Scientist: How does a small protein grip a surface that mixes charged helices, nonpolar patches and exposed backbone? The target is the transcription elongation factor GreA from Candidatus Uhrbacteria.

Target: MARLTSELERLEKIERAAAAAEVRRAGEMGDFSENAGYQAAKAHLRRVNARILSLQERLKTAIPIPSGASDGTVHIGSVVEVEIAGRVTTYEILGSQESDPSRGRISYLSPLGAALMGRATGEEIIAPSGAARIVSVR

Starting minibinder, our first baseline: SPPSENVFVELEPLGILYILELKEKKTGKILAQNEFQVEGKTLIKYKAEGLEKLEKEQREVFEKRIDETYKILKRIYVQ

A model of the two together, with the target as the first chain:
């Protein structure tokens, strides 16, 4: 218990912060796709974040920032069941600007996607097609 | 076609950091980016990088997407 909590604190307070700062520094150089430093910094931050999520799972702690966690709220990558007028439809929330509603994929920038972001199971929101209730978030 | 139609944005959550990237549709090349950082209920919007190399219409599109993304994140994390 104490060992895992200490490791989580170190990752959150020291390693993730340092990795995020390195992404910032590398990004200031520009040339992002050709910038090996920028790409490596993002990859490192992904690994640190993945380890944090793994430790949180072992401690059975849901930390709500940022998205993708199993805390029951809608984030980028979430698969959400939404009830509108008695009909349930499944959507995947994309970080991409473009939507493909016929395949159940909506952008976080779309009216529905933006309204869903950060909401939890059981919440009602106002969507363009009317009141929507969140049935599930995976 | 207009230069604004040749690009798109993608938002990637990376722990406390959200990275918004403006990408070229044909190649996926990252032309510009903007980072947002969440610390508790504080949202930090960093300076966008790469704007100076964009066509005017591309920059206007990216700045609009930055603002839209900021508003969404602010609603989620900052009460």
């Amino acid at each position: 218990m104490a060992r895992l909590t200490s490791e989580l604190e170190r990752l959150e307070k020291i390693e993730r912060a340092a990795a995020a700062a390195e992404v910032r520094r590398a990004g200031e150089m520009g040339d992002f796709s050709e910038n090996a430093g920028y790409q490596a910094a993002k990859a490192h931050l992904r690994r640190v974040n993945a380890r944090i999520l793994s430790l949180q799972e072992r401690l059975k702690t849901a930390i709500p920032i940022p998205s993708g966690a199993s805390d029951g709220t809608v984030h980028i990558g979430s698969v959400v069941e939404v009830e509108i007028a008695g009909r349930v439809t499944t959507y995947e929330i994309l970080g991409s600007q473009e939507s493909d509603p016929s395949r159940g994929r909506i952008s976080y920038l779309s009216p529905l996607g933006a309204a869903l972001m950060g909401r939890a199971t059981g919440e009602e929101i106002i969507a363009p097609s009317g009141a929507a209730r969140i049935v599930s978030v995976r | 076609s207009p230069p604004s139609e040749n690009v798109f944005v993608e938002l990637e959550p990376l722990g406390i950091l959200y990275i918004l990237e403006l990408k070229e549709k044909k190649t996926g090349k990252i032309l510009a980016q903007n980072e947002f950082q969440v610390e508790g209920k504080t949202l930090i919007k960093y300076k966008a990088e790469g704007l100076e190399k964009l066509e005017k219409e591309q920059r206007e599109v990216f700045e609009k997407r930055i603002d839209e993304t900021y508003k969404i994140l602010k609603r989620i994390y900052v009460q």

Colleague: It must cover nonpolar groups without stranding charges. The structures and binding effects here may be plausible, but all are computed, not measured.

Scientist: Binder Glu35, on strand three, touches target Val23 and Arg24; helical Ile72 touches target Tyr108, Ala114 and Met117. Does Glu35Phe + Ile72Ala attach better?

Colleague: No, about as before in the prediction, so the baseline stays. Phe35 adds target Gly27, but Ala72 only grazes target Leu109, and binder Val9 loses target Gln97. Gains and losses may cancel.

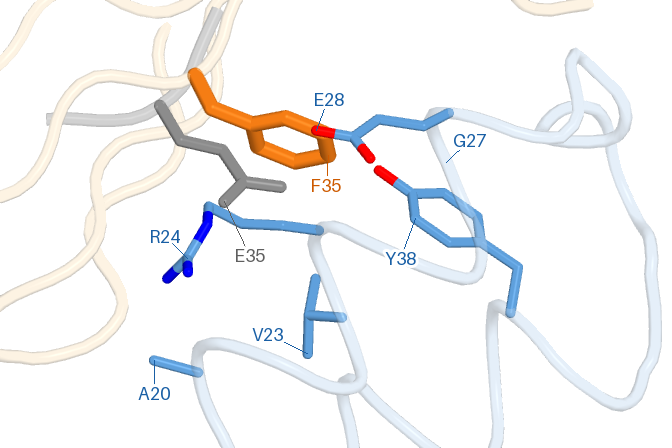
Glu35Phe near target Val23, Arg24 and Gly27, with the old side chain gray, the new orange and target residues blue. In every panel, a dashed line is a polar contact in that particular model; the text follows the consensus of the predictions, so the two can differ.

Scientist: Pro13, on strand one, touches target Ile76, and Gln33, on strand three, target Phe32. Would Pro13Tyr + Gln33Ile strengthen binding?

Colleague: Yes, it is predicted to, and this becomes the baseline. Tyr13 adds target His75; Ile33 adds target Gly27 and Tyr38. Both suit strands and probably bury more surface, though their contributions are inseparable.

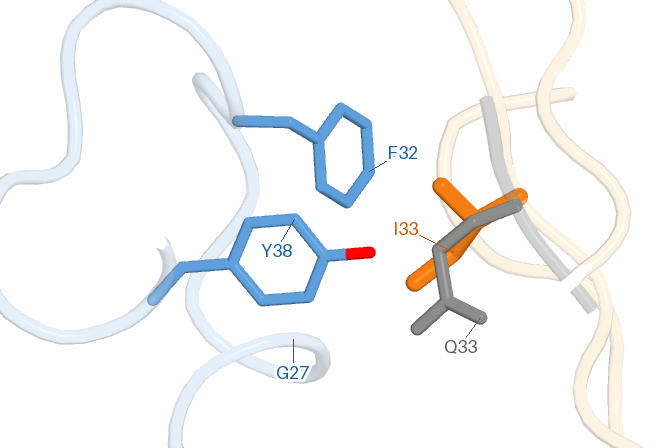
Gln33Ile with target Gly27, Phe32 and Tyr38.

Scientist: Leu20, on strand two, skims target Tyr108; loop residue Tyr46 rests on target Arg24. Does Leu20Met + Tyr46Lys bind more or less avidly?

Colleague: Apparently neither; modelled binding looks unchanged, and neither change is kept. Both new residues hardly reach those partners, suggesting peripheral positions.

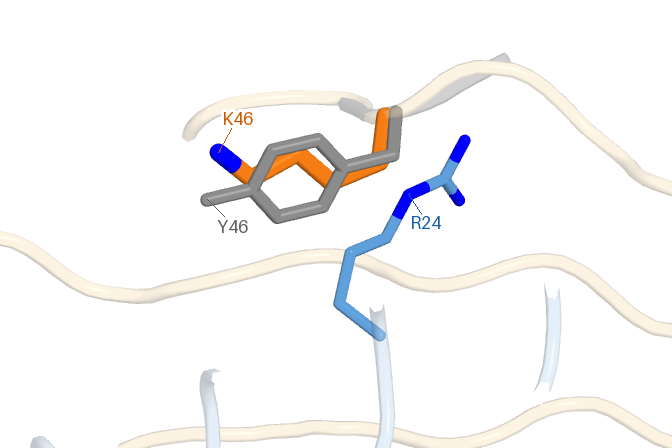
Tyr46Lys beside target Arg24.

Scientist: On strand one, Glu12 pairs with target Lys42 and Arg46, and Leu14 touches target Leu45 and Arg46. Helical Arg75 hydrogen-bonds to the target backbone at Ala114 and Met117. Does Glu12Arg + Leu14Ala + Arg75Lys attach better?

Colleague: No, far less well by prediction, with no reliable placement. Charge reversal beside two cations, lost packing and a lost guanidinium could each contribute.

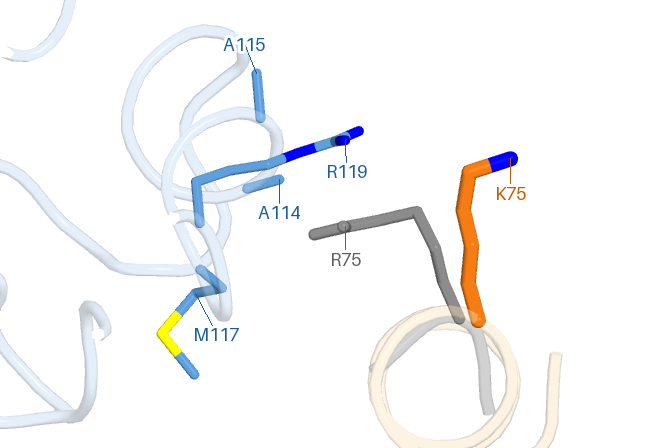
Arg75Lys overlaid on the earlier pose, near target Ala114, Met117 and Arg119.

Scientist: Leu17, on strand two, sits against target Ala20, Val23 and Leu45. Would Leu17Arg strengthen binding?

Colleague: No, predicted binding would weaken sharply, leaving no dependable arrangement. That nonpolar patch probably cannot accommodate a long, charged side chain.

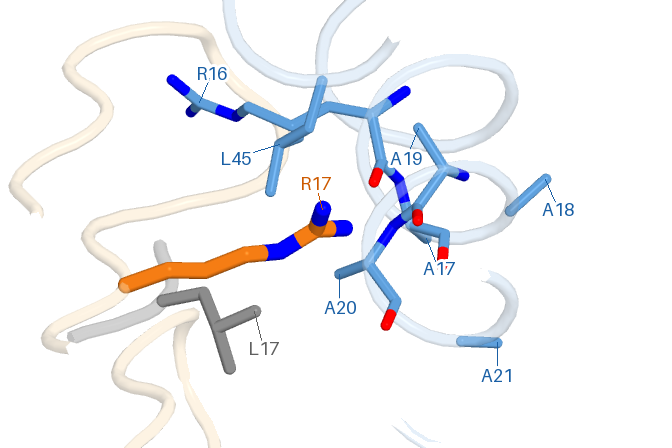
Leu17Arg overlaid on the earlier pose, near target Ala20 and Leu45.

Scientist: Glu10, on strand one, touches target Ser96; loop residue Ile16 touches target Arg16 and Ala20. Is Glu10Asn + Ile16Val more or less avid?

Colleague: Less avid, the prediction suggests. Asn10 hydrogen-bonds to target Ser96's backbone, but the shorter Val16 misses target Ala20, and binder Val9 loses its bonds to target Gln97. Those losses may outweigh the gain.

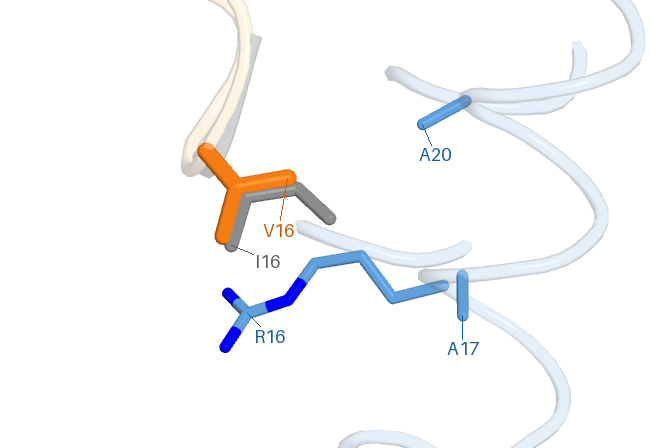
Ile16Val with target Arg16, Ala17 and Ala20.

Scientist: Helical Arg65 hydrogen-bonds to target Gln97 and lies against it. Does Arg65Asn attach better?

Colleague: No, computed binding is about as before, so Arg65 stays. Asn65 only brushes target Gln97 and Leu109, while binder Tyr18 gains a bond to target His75. The arginine's bond seems dispensable.

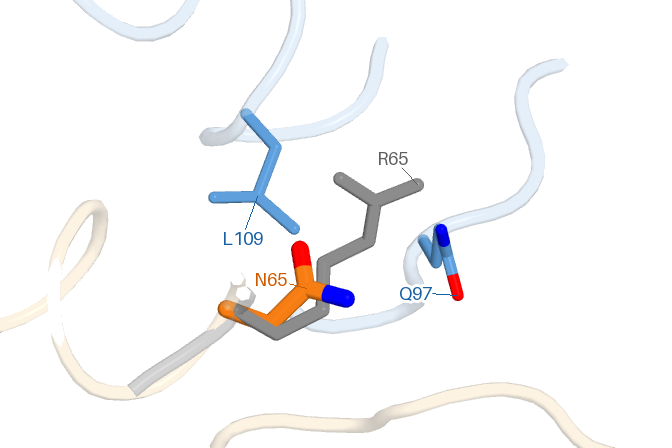
Arg65Asn near target Gln97 and Leu109.

Scientist: In the binder's loops, Lys29 pairs with target Glu34, and Glu49 touches target Phe32 and the like-charged Glu28. Would Lys29Val + Glu49Thr strengthen binding?

Colleague: No, it is expected to weaken greatly, with no trustworthy pose. Losing the salt bridge, or straining loops with branched side chains, might outweigh any relief of repulsion.

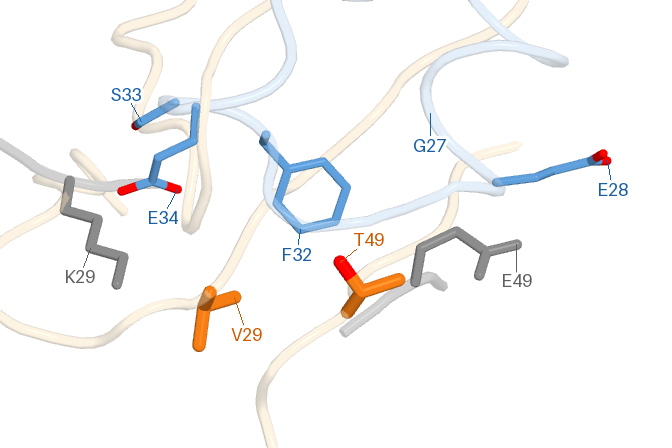
Lys29Val + Glu49Thr overlaid on the earlier pose, near target Glu28, Phe32 and Glu34.

Scientist: Binder Glu10, Glu35 and Arg65 meet target Ser96, Arg24 and Gln97, respectively. Is Glu10Met + Glu35Gly + Arg65Gln more or less avid?

Colleague: Much less avid in the model, and it docks differently. Met10 takes binder Leu11's partners, target Ile76, Gly95 and Tyr108, suggesting the strand slips by one residue. Gln65 still bonds to target Gln97, but Gly35 leaves target Arg24.

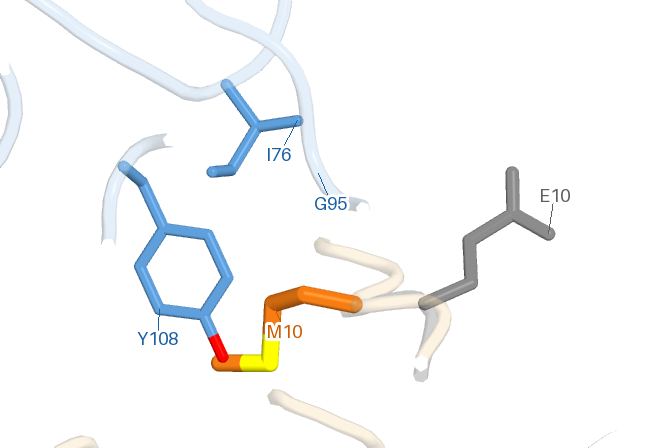
Glu10Met with target Ile76, Gly95 and Tyr108, the old binder overlaid on the new pose.

Scientist: Leu11, on strand one, touches target Ile76 and Tyr108 and pairs backbones with target Gly95. Ile19, on strand two, touches target Lys42, and Glu49 adjoins target Glu28 and Phe32. Does Leu11Ile + Ile19Glu + Glu49Arg attach better?

Colleague: No, it is predicted to attach less well. Ile11 keeps its contacts, Glu19 hydrogen-bonds to target Tyr38, and Arg49 pairs with target Glu28. Perhaps these cannot repay the lost packing on target Lys42 and binder Val9's release of target Gln97.

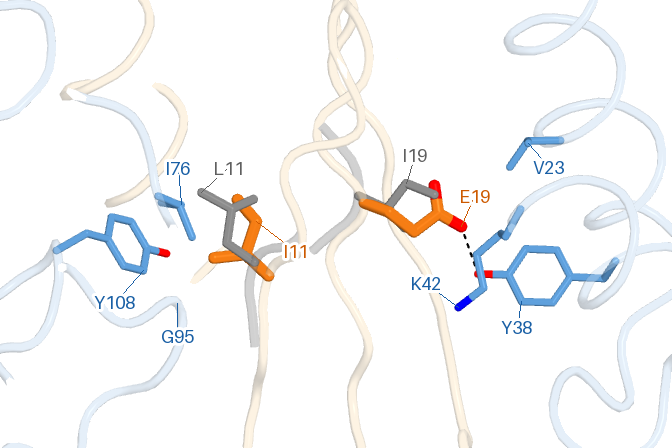
Leu11Ile + Ile19Glu with target Tyr38, Lys42, Ile76 and Tyr108.

Scientist: Ile19 touches target Lys42, and helical Thr69 hydrogen-bonds to target Tyr108. Would Ile19Val + Thr69Leu strengthen binding?

Colleague: No, modelled binding would weaken instead. Val19 merely grazes target Tyr38, and Leu69 touches target Tyr108 but has no hydroxyl to bond with. Either may matter, and binder Val9 again loses target Gln97.

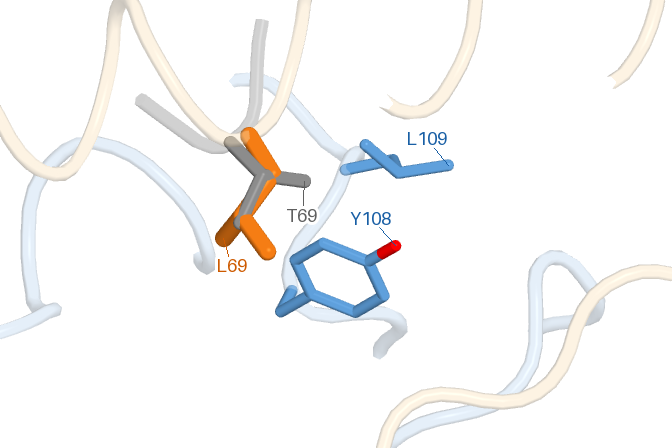
Thr69Leu beside target Tyr108 and Leu109.

Scientist: Arg75 bonds to target Ala114 and Met117, close to the like-charged target Arg119. Is Arg75Tyr more or less avid?

Colleague: Less avid, as computed. Tyr75 scarcely reaches target Arg119, both backbone bonds vanish, and binder Val9 lets go too. Arginine's hydrogen bonding seems worth the repulsion.

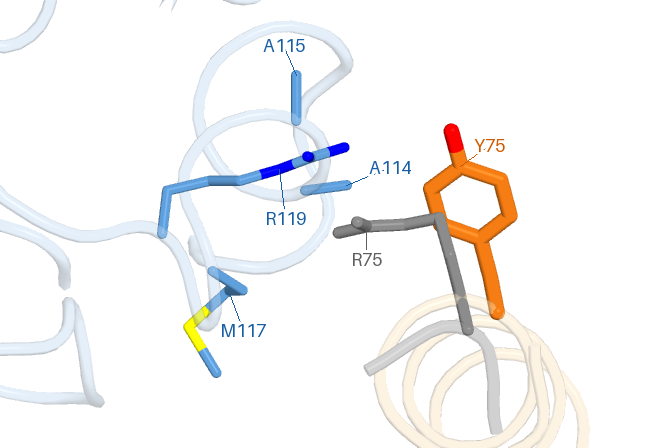
Arg75Tyr near target Ala114, Met117 and Arg119.

Scientist: Binder Glu10, Lys29 and Glu35 meet target Ser96, Glu34 and Arg24, respectively. Does Glu10Tyr + Lys29Tyr + Glu35Leu attach better?

Colleague: No, far worse in prediction, with no credible docking. Three charges disappear, including the one paired with target Glu34, but the cause remains unclear.

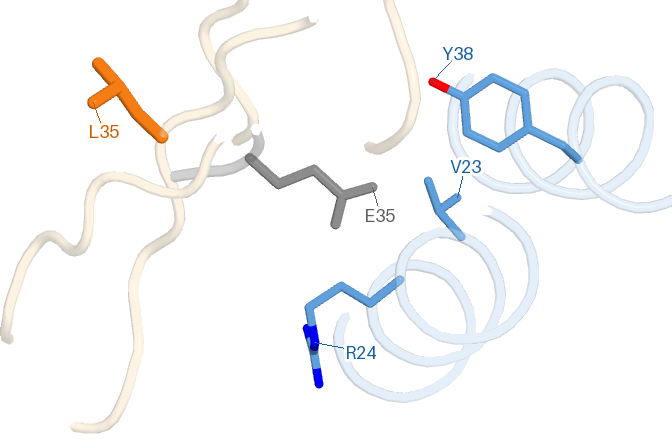
Glu35Leu overlaid on the earlier pose, near target Val23, Arg24 and Tyr38.

Scientist: Glu35 rests on target Arg24. Would Glu35Phe alone strengthen binding?

Colleague: Yes, predicted binding gets stronger, making this the baseline. The ring covers target Val23, Arg24, Gly27 and Tyr38, a largely nonpolar surface, though binder Lys53 loses target Asp31. Ile72Ala may have masked this benefit earlier, although that baseline differed.

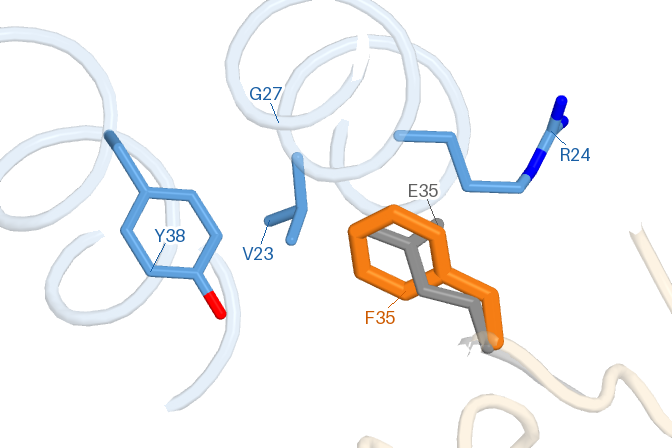
Glu35Phe with target Val23, Arg24, Gly27 and Tyr38.

Scientist: Gln37, on strand three, hydrogen-bonds to target Arg24, and Arg65 to target Gln97. Glu49 adjoins target Glu28 and Phe32. Is Gln37Glu + Glu49Leu + Arg65Lys more or less avid?

Colleague: More avid, it seems from the model, so all three enter the baseline. Glu37 forms a salt bridge with target Arg24, Leu49 covers target Gly27, Glu28 and Phe32 without repulsion, and Lys65 rests on target Gln97. Better charge matching is plausible, though no change is isolated.

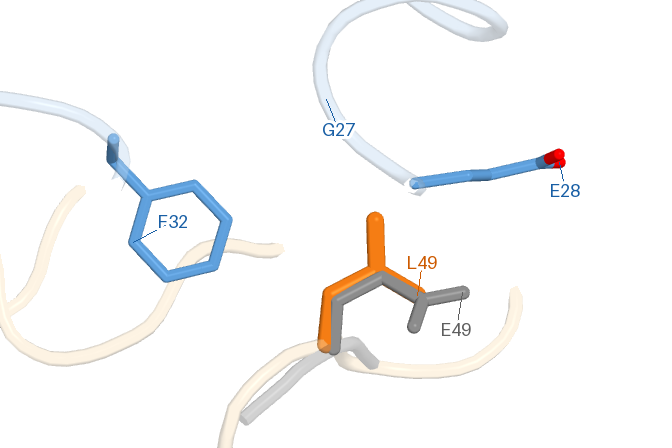
Glu49Leu with target Gly27, Glu28 and Phe32.

Scientist: Binder Leu14 touches target Leu45 and Arg46, Thr69 bonds to target Tyr108, and Arg75 to target Ala114 and Met117. Does Leu14Tyr + Thr69Glu + Arg75Val attach better?

Colleague: No, predicted attachment is much poorer, and the placement is uncertain. Valine cannot replace arginine's bonds, while added bulk at 14 or charge at 69 may compound the loss.

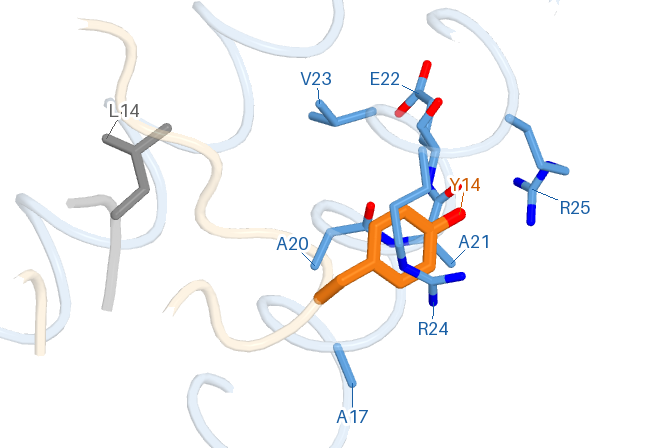
Leu14Tyr overlaid on the earlier pose, near target Ala20, Ala21 and Arg24.

Scientist: Which design comes out best?

Colleague: The one carrying Pro13Tyr + Gln33Ile + Glu35Phe + Gln37Glu + Glu49Leu + Arg65Lys. Its predicted binding far exceeds the starting design's, with a confidently modelled interface.

Final sequence: SPPSENVFVELEYLGILYILELKEKKTGKILAINFFEVEGKTLIKYKALGLEKLEKEQREVFEKKIDETYKILKRIYVQ

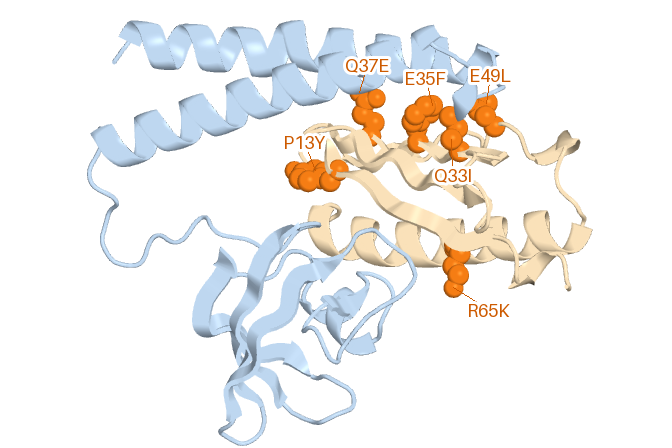
The whole final complex, target pale blue and binder pale orange, with changed side chains as orange spheres.

Scientist: What does this target want from a binder?

Colleague: The predictions favor nonpolar side chains against its helices, most clearly binder Leu17 on target Ala20, Val23 and Leu45, and binder Phe35 on target Val23, Arg24 and Tyr38. Binder Leu14, Ile19, Ile33 and Leu49 extend that surface, though their support comes from combined changes. Across the site, binder Val9 and Leu11 pair backbones with target Gln97 and Gly95, while binder Tyr13 rests on target His75 and binder Ile72 on target Tyr108.

They also favor well-placed polar groups: binder Arg75 against the target backbone and, less certainly, binder Thr69 at target Tyr108 and acids at binder positions 12, 21 and 37 facing target Arg46, Lys42 and Arg24. They argue against burying a charge at binder position 17, giving up the hydrogen bonds at 75, or loosening the first strand's backbone pairing.